The target is a non-specific lipid-transfer protein from the walnut family, Juglandaceae. The site addressed here is a largely nonpolar surface formed by helices and two adjoining loops, and the binder is a nanobody (VHH).

Target sequence: MERKTNLMAFGLMMMLLILSATTARADLCQDALKSLMPCFAFLTGFSPPPPNAGCCQGAQDVLNKATTSADRKALCVCFKNVIGQGGILPDRAEQLPELCNVKTPVPIRSDVDCDKL

Starting nanobody: DVQLVESGGGLVQPGGSLRLSCVASGFYFIIFIMGWVRQAPGKGLEWVSDIHGDGTTYYADSVKGRFAISRDNAKNTLYLQMNRLKPEDTAVYYCARHSPGRKRDRLDDIDIAGQGTQVTVSS

A model of the two together, with the target as the first chain:
Amino acid sequence: MERKTNLMAFGLMMMLLILSATTARADLCQDALKSLMPCFAFLTGFSPPPPNAGCCQGAQDVLNKATTSADRKALCVCFKNVIGQGGILPDRAEQLPELCNVKTPVPIRSDVDCDKL
Amino acid sequence: DVQLVESGGGLVQPGGSLRLSCVASGFYFIIFIMGWVRQAPGKGLEWVSDIHGDGTTYYADSVKGRFAISRDNAKNTLYLQMNRLKPEDTAVYYCARHSPGRKRDRLDDIDIAGQGTQVTVSS
């Protein structure tokens, strides 16, 4: 009785840990897009330059969270895919770091080799 | 595969209400301007409403004050709440995804639309 109860509790704990690990790792792109949401009026061309303060703060926040080479590569792939889908203007995406005075090692272009970051 | 699937259409009396839904898949929903267009029997397409990723909304004059567009970016879902419906609102309603950029004719920037949902306002 006690061995079966302990095994079920251990198995449930292990399953919860596995589920937590798998759901937390794929979201860097989604979190970045949420942070950049104030930029979308500028990036889609609906609003004129410059991007607003919320957009520029969001851009800085994304870069502050990209602390490893793996993070920067993941964001590079994310932004490449986003631009490739054609929802935002590529020229505006490329201008954003300079207009916000944000220095980024992550290129914002669809033609980037993300493995060479 | 990019898909837009509309639902919520039906038959309603004048003055009634309907809520349309559109479930999107196959693209980053949050970055696209989404909208509704409609086609009345024997007529061309008419732009109804747009909503941007940040929630900013725009309406045709014919529906302003009666229709409310919204989106749930976490569920990849677009909505149209239609109130005080008139017989003139009878149409097939299409969920639409827009390409970026500034356009004169909002219909020209639609790059994909769903198959539509029928709304009929009749006694």

Residues are numbered sequentially along each chain, without an antibody numbering scheme. Every statement about binding rests on a prediction, and the structures too are computed rather than measured.

In the starting model, binder Tyr28, Ile30 and Ile31 cover the target's helical surface around Leu33, Phe40 and Val82. Binder Phe32 and Pro100 lie against the target's Gly86 loop, while binder His52 and Tyr58 meet target Phe46. Each design mutates the reference, meaning the best nanobody so far, and is compared with it.

The first design carries P100A, replacing a proline that rests on target Thr44 and the loop from Gly86 to Leu89. Computed binding goes up, and this design becomes the reference. Ala100 keeps nearly the same packing and forms a backbone-to-backbone hydrogen bond with target Gly86. Elsewhere, binder Ile31 reaches target Leu33, and binder Ile33 reaches target Thr44. Unlike proline, alanine has an amide hydrogen and a less restricted backbone, either of which may allow the new bond.

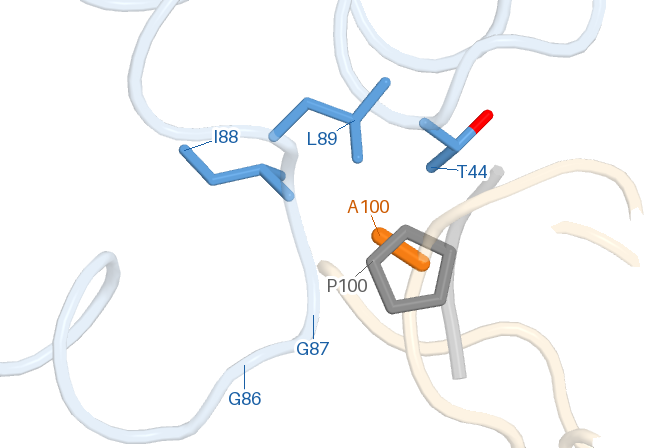
P100A beside target Thr44 and Gly86 to Leu89, with the old side chain in gray, the new one in orange and target residues in blue. Dashes in these pictures mark polar contacts in a single prediction; the text counts only contacts that most of the models share.

G53V adds a branched side chain where glycine only grazes target Met37 and Phe40. The design underperforms the reference in silico. Val53 packs against target Phe40, but binder Ile30 loses target Lys34 and binder Ile33 loses target Thr44. The new contact may come at the expense of the surrounding fit.

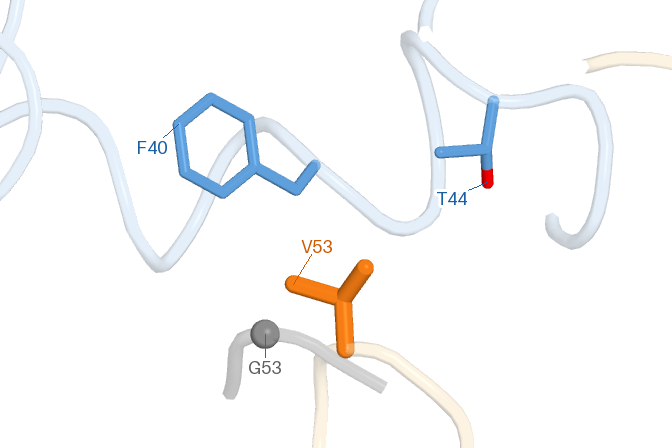
G53V with target Phe40 and Thr44.

D54W puts a large aromatic ring in place of an aspartate lying against target Met37. Computed binding goes down. Tryptophan meets the same methionine and finds no further partner, while binder Ile33 loses target Thr44. The extra nonpolar surface apparently buys little here.

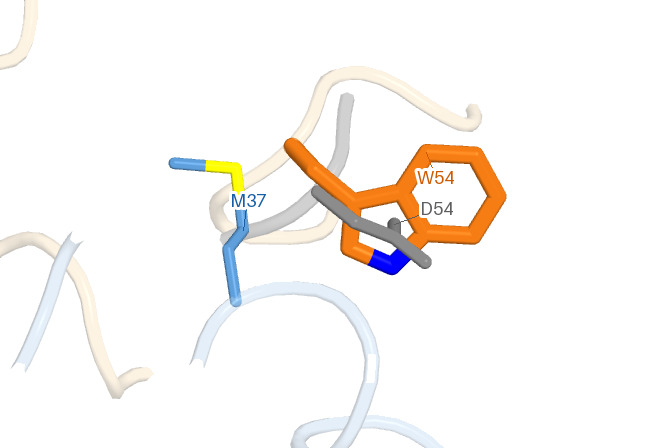
D54W next to target Met37.

I31V removes one carbon from a side chain that contacts target Leu33, Phe40 and Val82. The mutation is predicted to stabilize the complex and joins P100A in the reference. Val31 retains these partners and adds target Gly87, suggesting that a smaller residue with the same branching settles better between helices and loop.

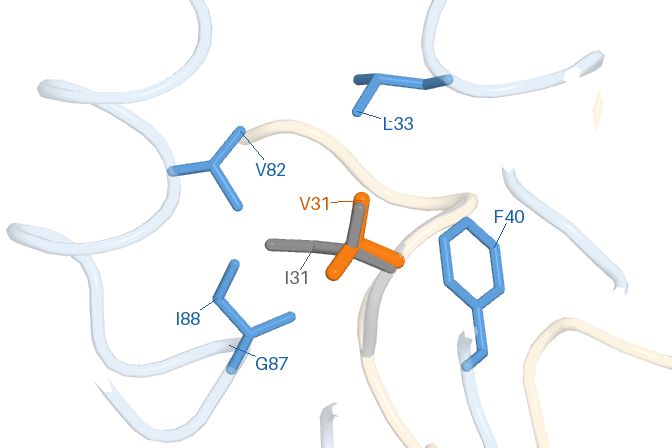
I31V among target Leu33, Phe40, Val82, Gly87 and Ile88.

G53D introduces a carboxylate at the glycine bordering target Met37 and Phe40. Computed binding falls sharply. No reliable pose emerges, so the new contacts are unknown, although stripping water from a charge beside these nonpolar residues would plausibly be costly.

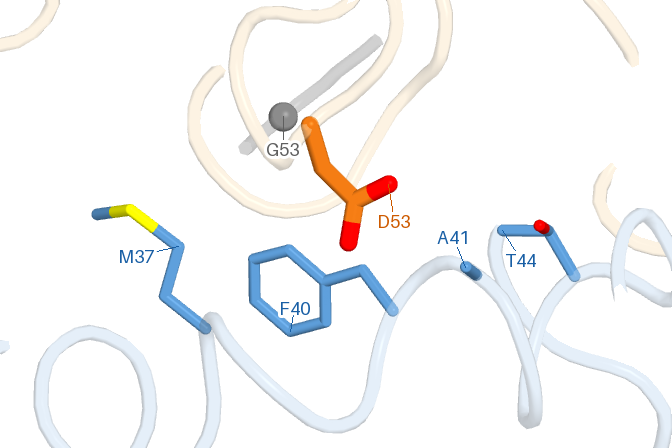
G53D laid onto the reference pose, near target Met37, Phe40, Ala41 and Thr44.

In I33H, histidine replaces a binder isoleucine that now makes only marginal contact with target Thr44. This design underperforms in silico. His33 both packs against that threonine and hydrogen-bonds to it, so the contacts do not explain the decline. An added hydrogen bond need not be a net gain, since polar groups give up water to form it.

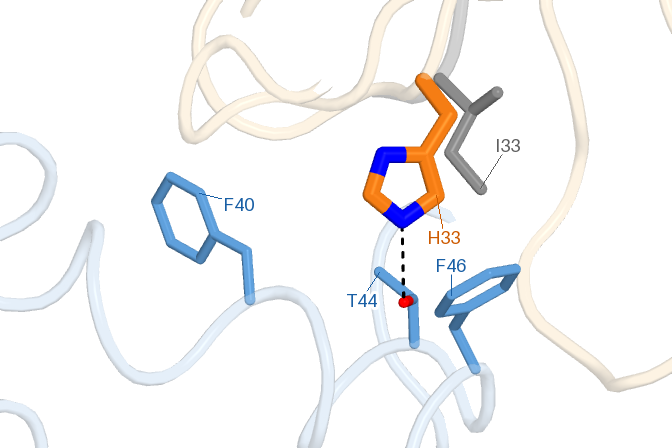
I33H with target Phe40, Thr44 and Phe46.

I33V/A100P shortens the same isoleucine and restores proline in place of the alanine bonded to target Gly86. The pair is predicted to destabilize the complex. Val33 remains at the fringe of target Thr44, and Pro100 lies on the target loop without the backbone hydrogen bond. Losing that bond is a likely cause, consistent with the first design, but a contribution from Val33 cannot be excluded.

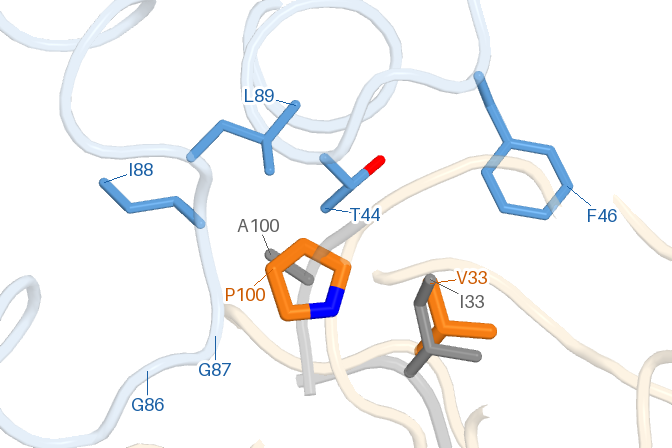
I33V/A100P with target Thr44, Phe46 and Gly86 to Leu89.

G26M places a long, flexible side chain on a glycine that brushes target Gln85. Computed binding is essentially unchanged, and the reference stays. Met26 engages the glutamine no more than glycine does, as might be expected at the rim of an interface.

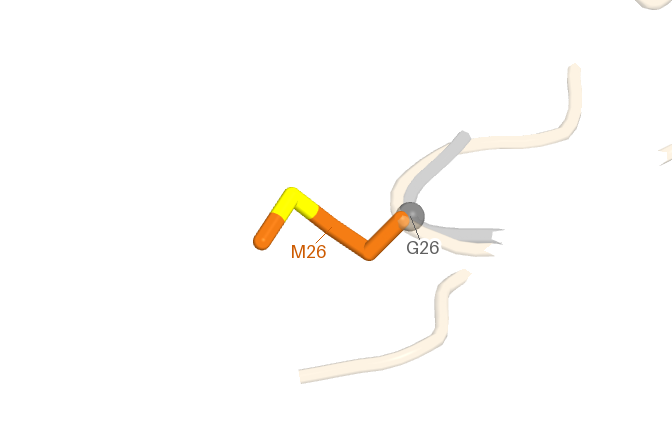
G26M, with no target residue close enough to be drawn.

R106I exchanges a charged residue, in slight contact with target Phe46, for a nonpolar one. The design performs about as well as the reference in silico and is not carried forward. Ile106 has no consistent target partner, which suggests that the arginine's contact contributes little.

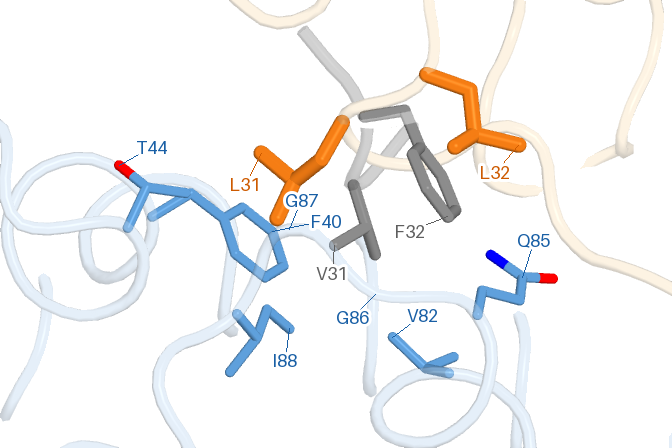
R106I and target Phe46.

V31L/F32L changes adjacent binder residues: the valine touches target Leu33, Phe40, Val82 and Gly87, and the phenylalanine covers target Gln85 to Gly87. Computed binding drops steeply, and the nanobody can no longer be placed with confidence. Both positions remain hydrophobic, so shape probably matters, whether the valine's branching, the flat ring or both.

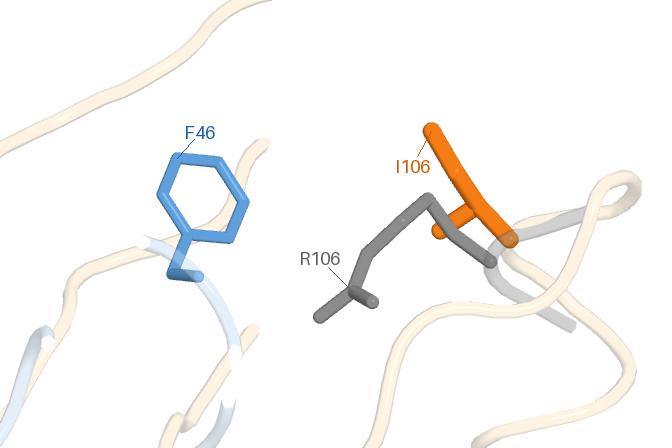
V31L/F32L with target Phe40, Thr44, Val82 and Gln85 to Ile88.

D54V replaces an aspartate that, in the current reference, only skirts target Met37, Phe40 and Ala41. The mutation is predicted to destabilize the complex severely. Val54 keeps a faint contact with target Met37, and so small a change hardly accounts for the result. Aspartate often supports tight turns and may be shaping the binder's own loop.

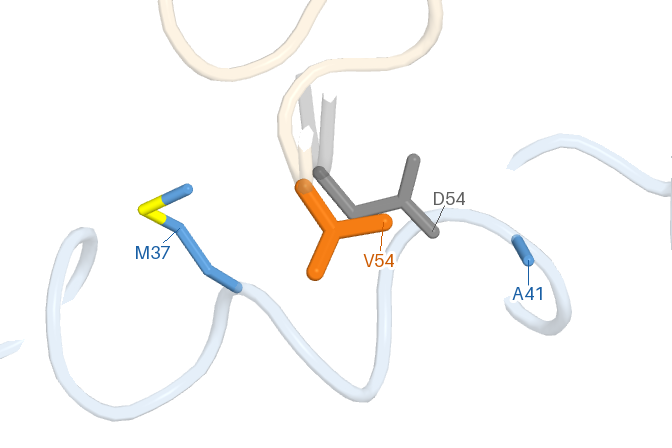
D54V near target Met37 and Ala41.

Y28E substitutes glutamate for a tyrosine that spans target Cys29, Leu33, Asn81, Val82 and Gln85, with a backbone hydrogen bond to the last. The design underperforms by a wide margin in silico. Glu28 finds no lasting contact, the pose shifts, and binder Val31 loses target Gly87. The ring appears to be an anchor that a charged side chain cannot replace.

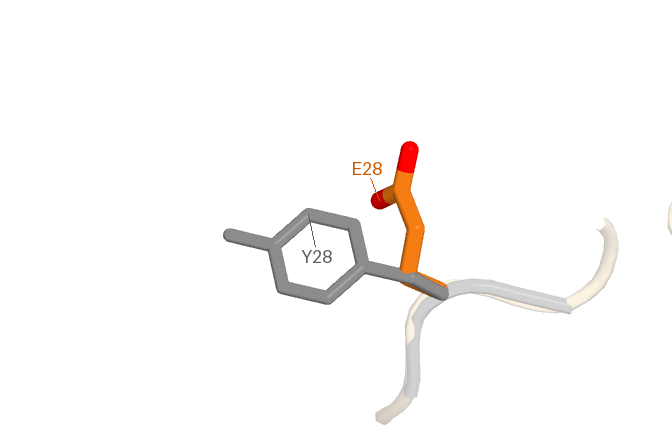
Y28E with the old binder laid onto the new pose, where no target residue is close enough to be drawn.

Y28N/A100V puts a small amide in place of that tyrosine and enlarges the alanine set against target Thr44 and the Gly86 loop. Computed binding goes far down, leaving no dependable pose. Loss of the ring would agree with Y28E, but crowding by Val100 may also contribute.

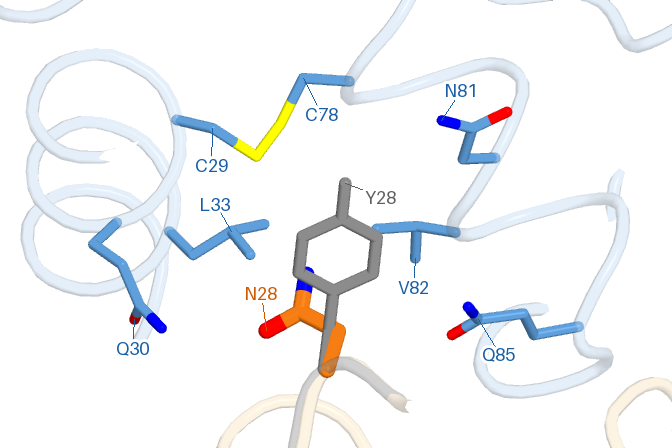
Y28N laid onto the reference pose, among target Cys29, Leu33, Asn81, Val82 and Gln85.

G101L adds a side chain to the glycine whose backbone hydrogen-bonds to that of target Thr44. The prediction is a strongly destabilized complex, with the binder's position uncertain. Leucine may lack room, or may disfavor the backbone conformation that the bond requires.

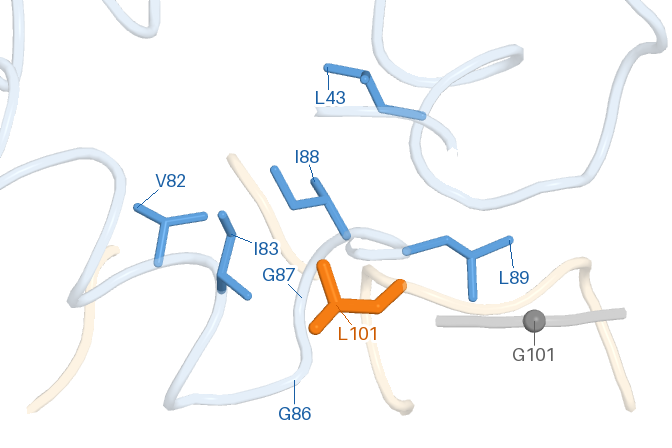
G101L laid onto the reference pose, near target Leu43, Val82, Ile83 and Gly86 to Leu89.

D54A trims the aspartate at the edge of target Met37, Phe40 and Ala41 to a methyl side chain. The design greatly underperforms in silico and yields no trustworthy pose. Large, branched and small replacements have all lowered computed binding, which points to a role for the aspartate itself that its sparse target contacts do not reveal.

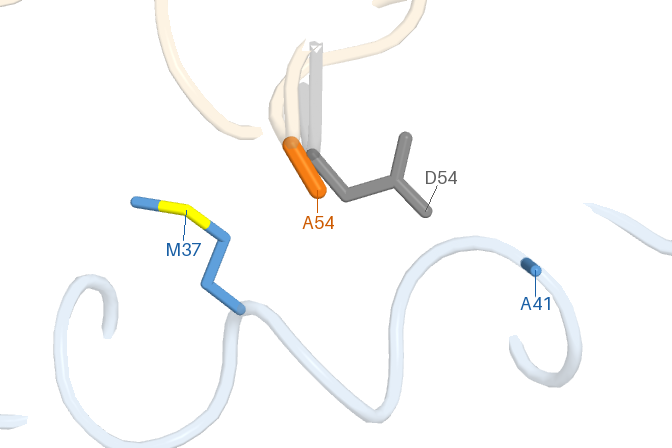
D54A laid onto the reference pose, beside target Met37 and Ala41.

H52L/G53S alters both the histidine resting on target Phe46 and the glycine near target Met37 and Phe40. The design outperforms the reference in silico and takes its place. Leu52 keeps the contact with target Phe46, while Ser53 and binder Ile30 both gain packing against target Phe40. Leucine may suit the aromatic ring better, and serine may fill space without valine's bulk or aspartate's charge. Neither mutation is tested alone, so the credit belongs to the pair.

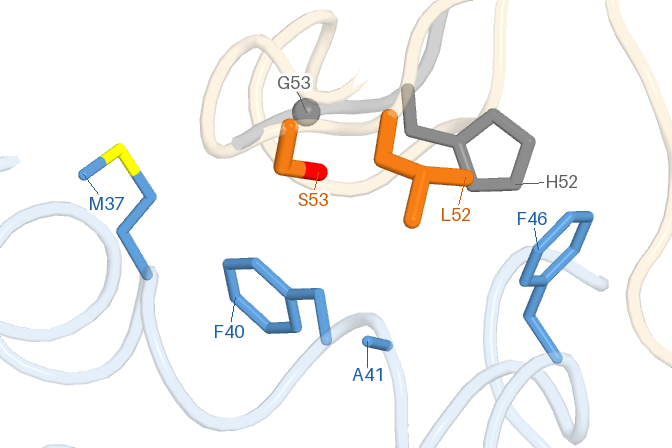
H52L/G53S with target Met37, Phe40, Ala41 and Phe46.

The best design overall is therefore I31V/H52L/G53S/P100A, which far outperforms the starting nanobody in silico and has a confidently predicted interface.

Final nanobody: DVQLVESGGGLVQPGGSLRLSCVASGFYFIVFIMGWVRQAPGKGLEWVSDILSDGTTYYADSVKGRFAISRDNAKNTLYLQMNRLKPEDTAVYYCARHSAGRKRDRLDDIDIAGQGTQVTVSS

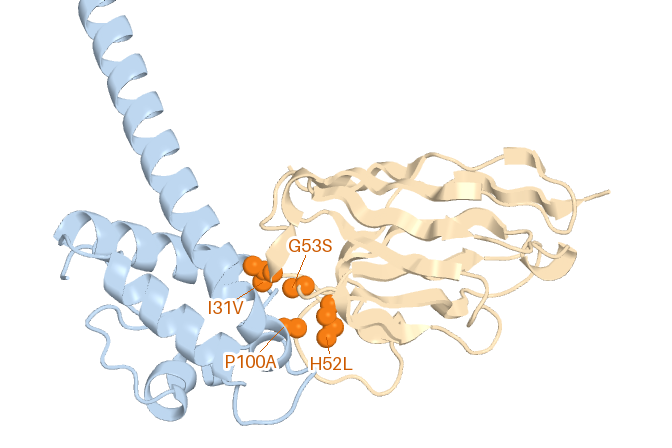
The whole final complex, with the target in pale blue, the binder in pale orange and side chains that differ from the start as orange spheres.

Against this target, the predictions favor closely fitted nonpolar packing supported by backbone hydrogen bonds. On the target's helices, they favor a binder with aromatic Tyr28, aliphatic Ile30 and compact Val31, with Phe32 covering the adjacent loop. Target Phe46 is met by binder Ile33, Leu52 and Tyr58, and target Phe40 accommodates a small, neutral Ser53 in the binder, at least alongside Leu52. Binder positions 100 and 101 do best as alanine and glycine, whose backbones pair with target Gly86 and Thr44.

The predictions disfavor replacing the binder's Tyr28 with a smaller polar residue, placing leucine at both 31 and 32, or introducing histidine at 33, valine or aspartate at 53, proline at 100 or leucine at 101. They show no gain from the nonpolar residues tried at peripheral positions 26 and 106, and they favor keeping binder Asp54, however little of the target it touches.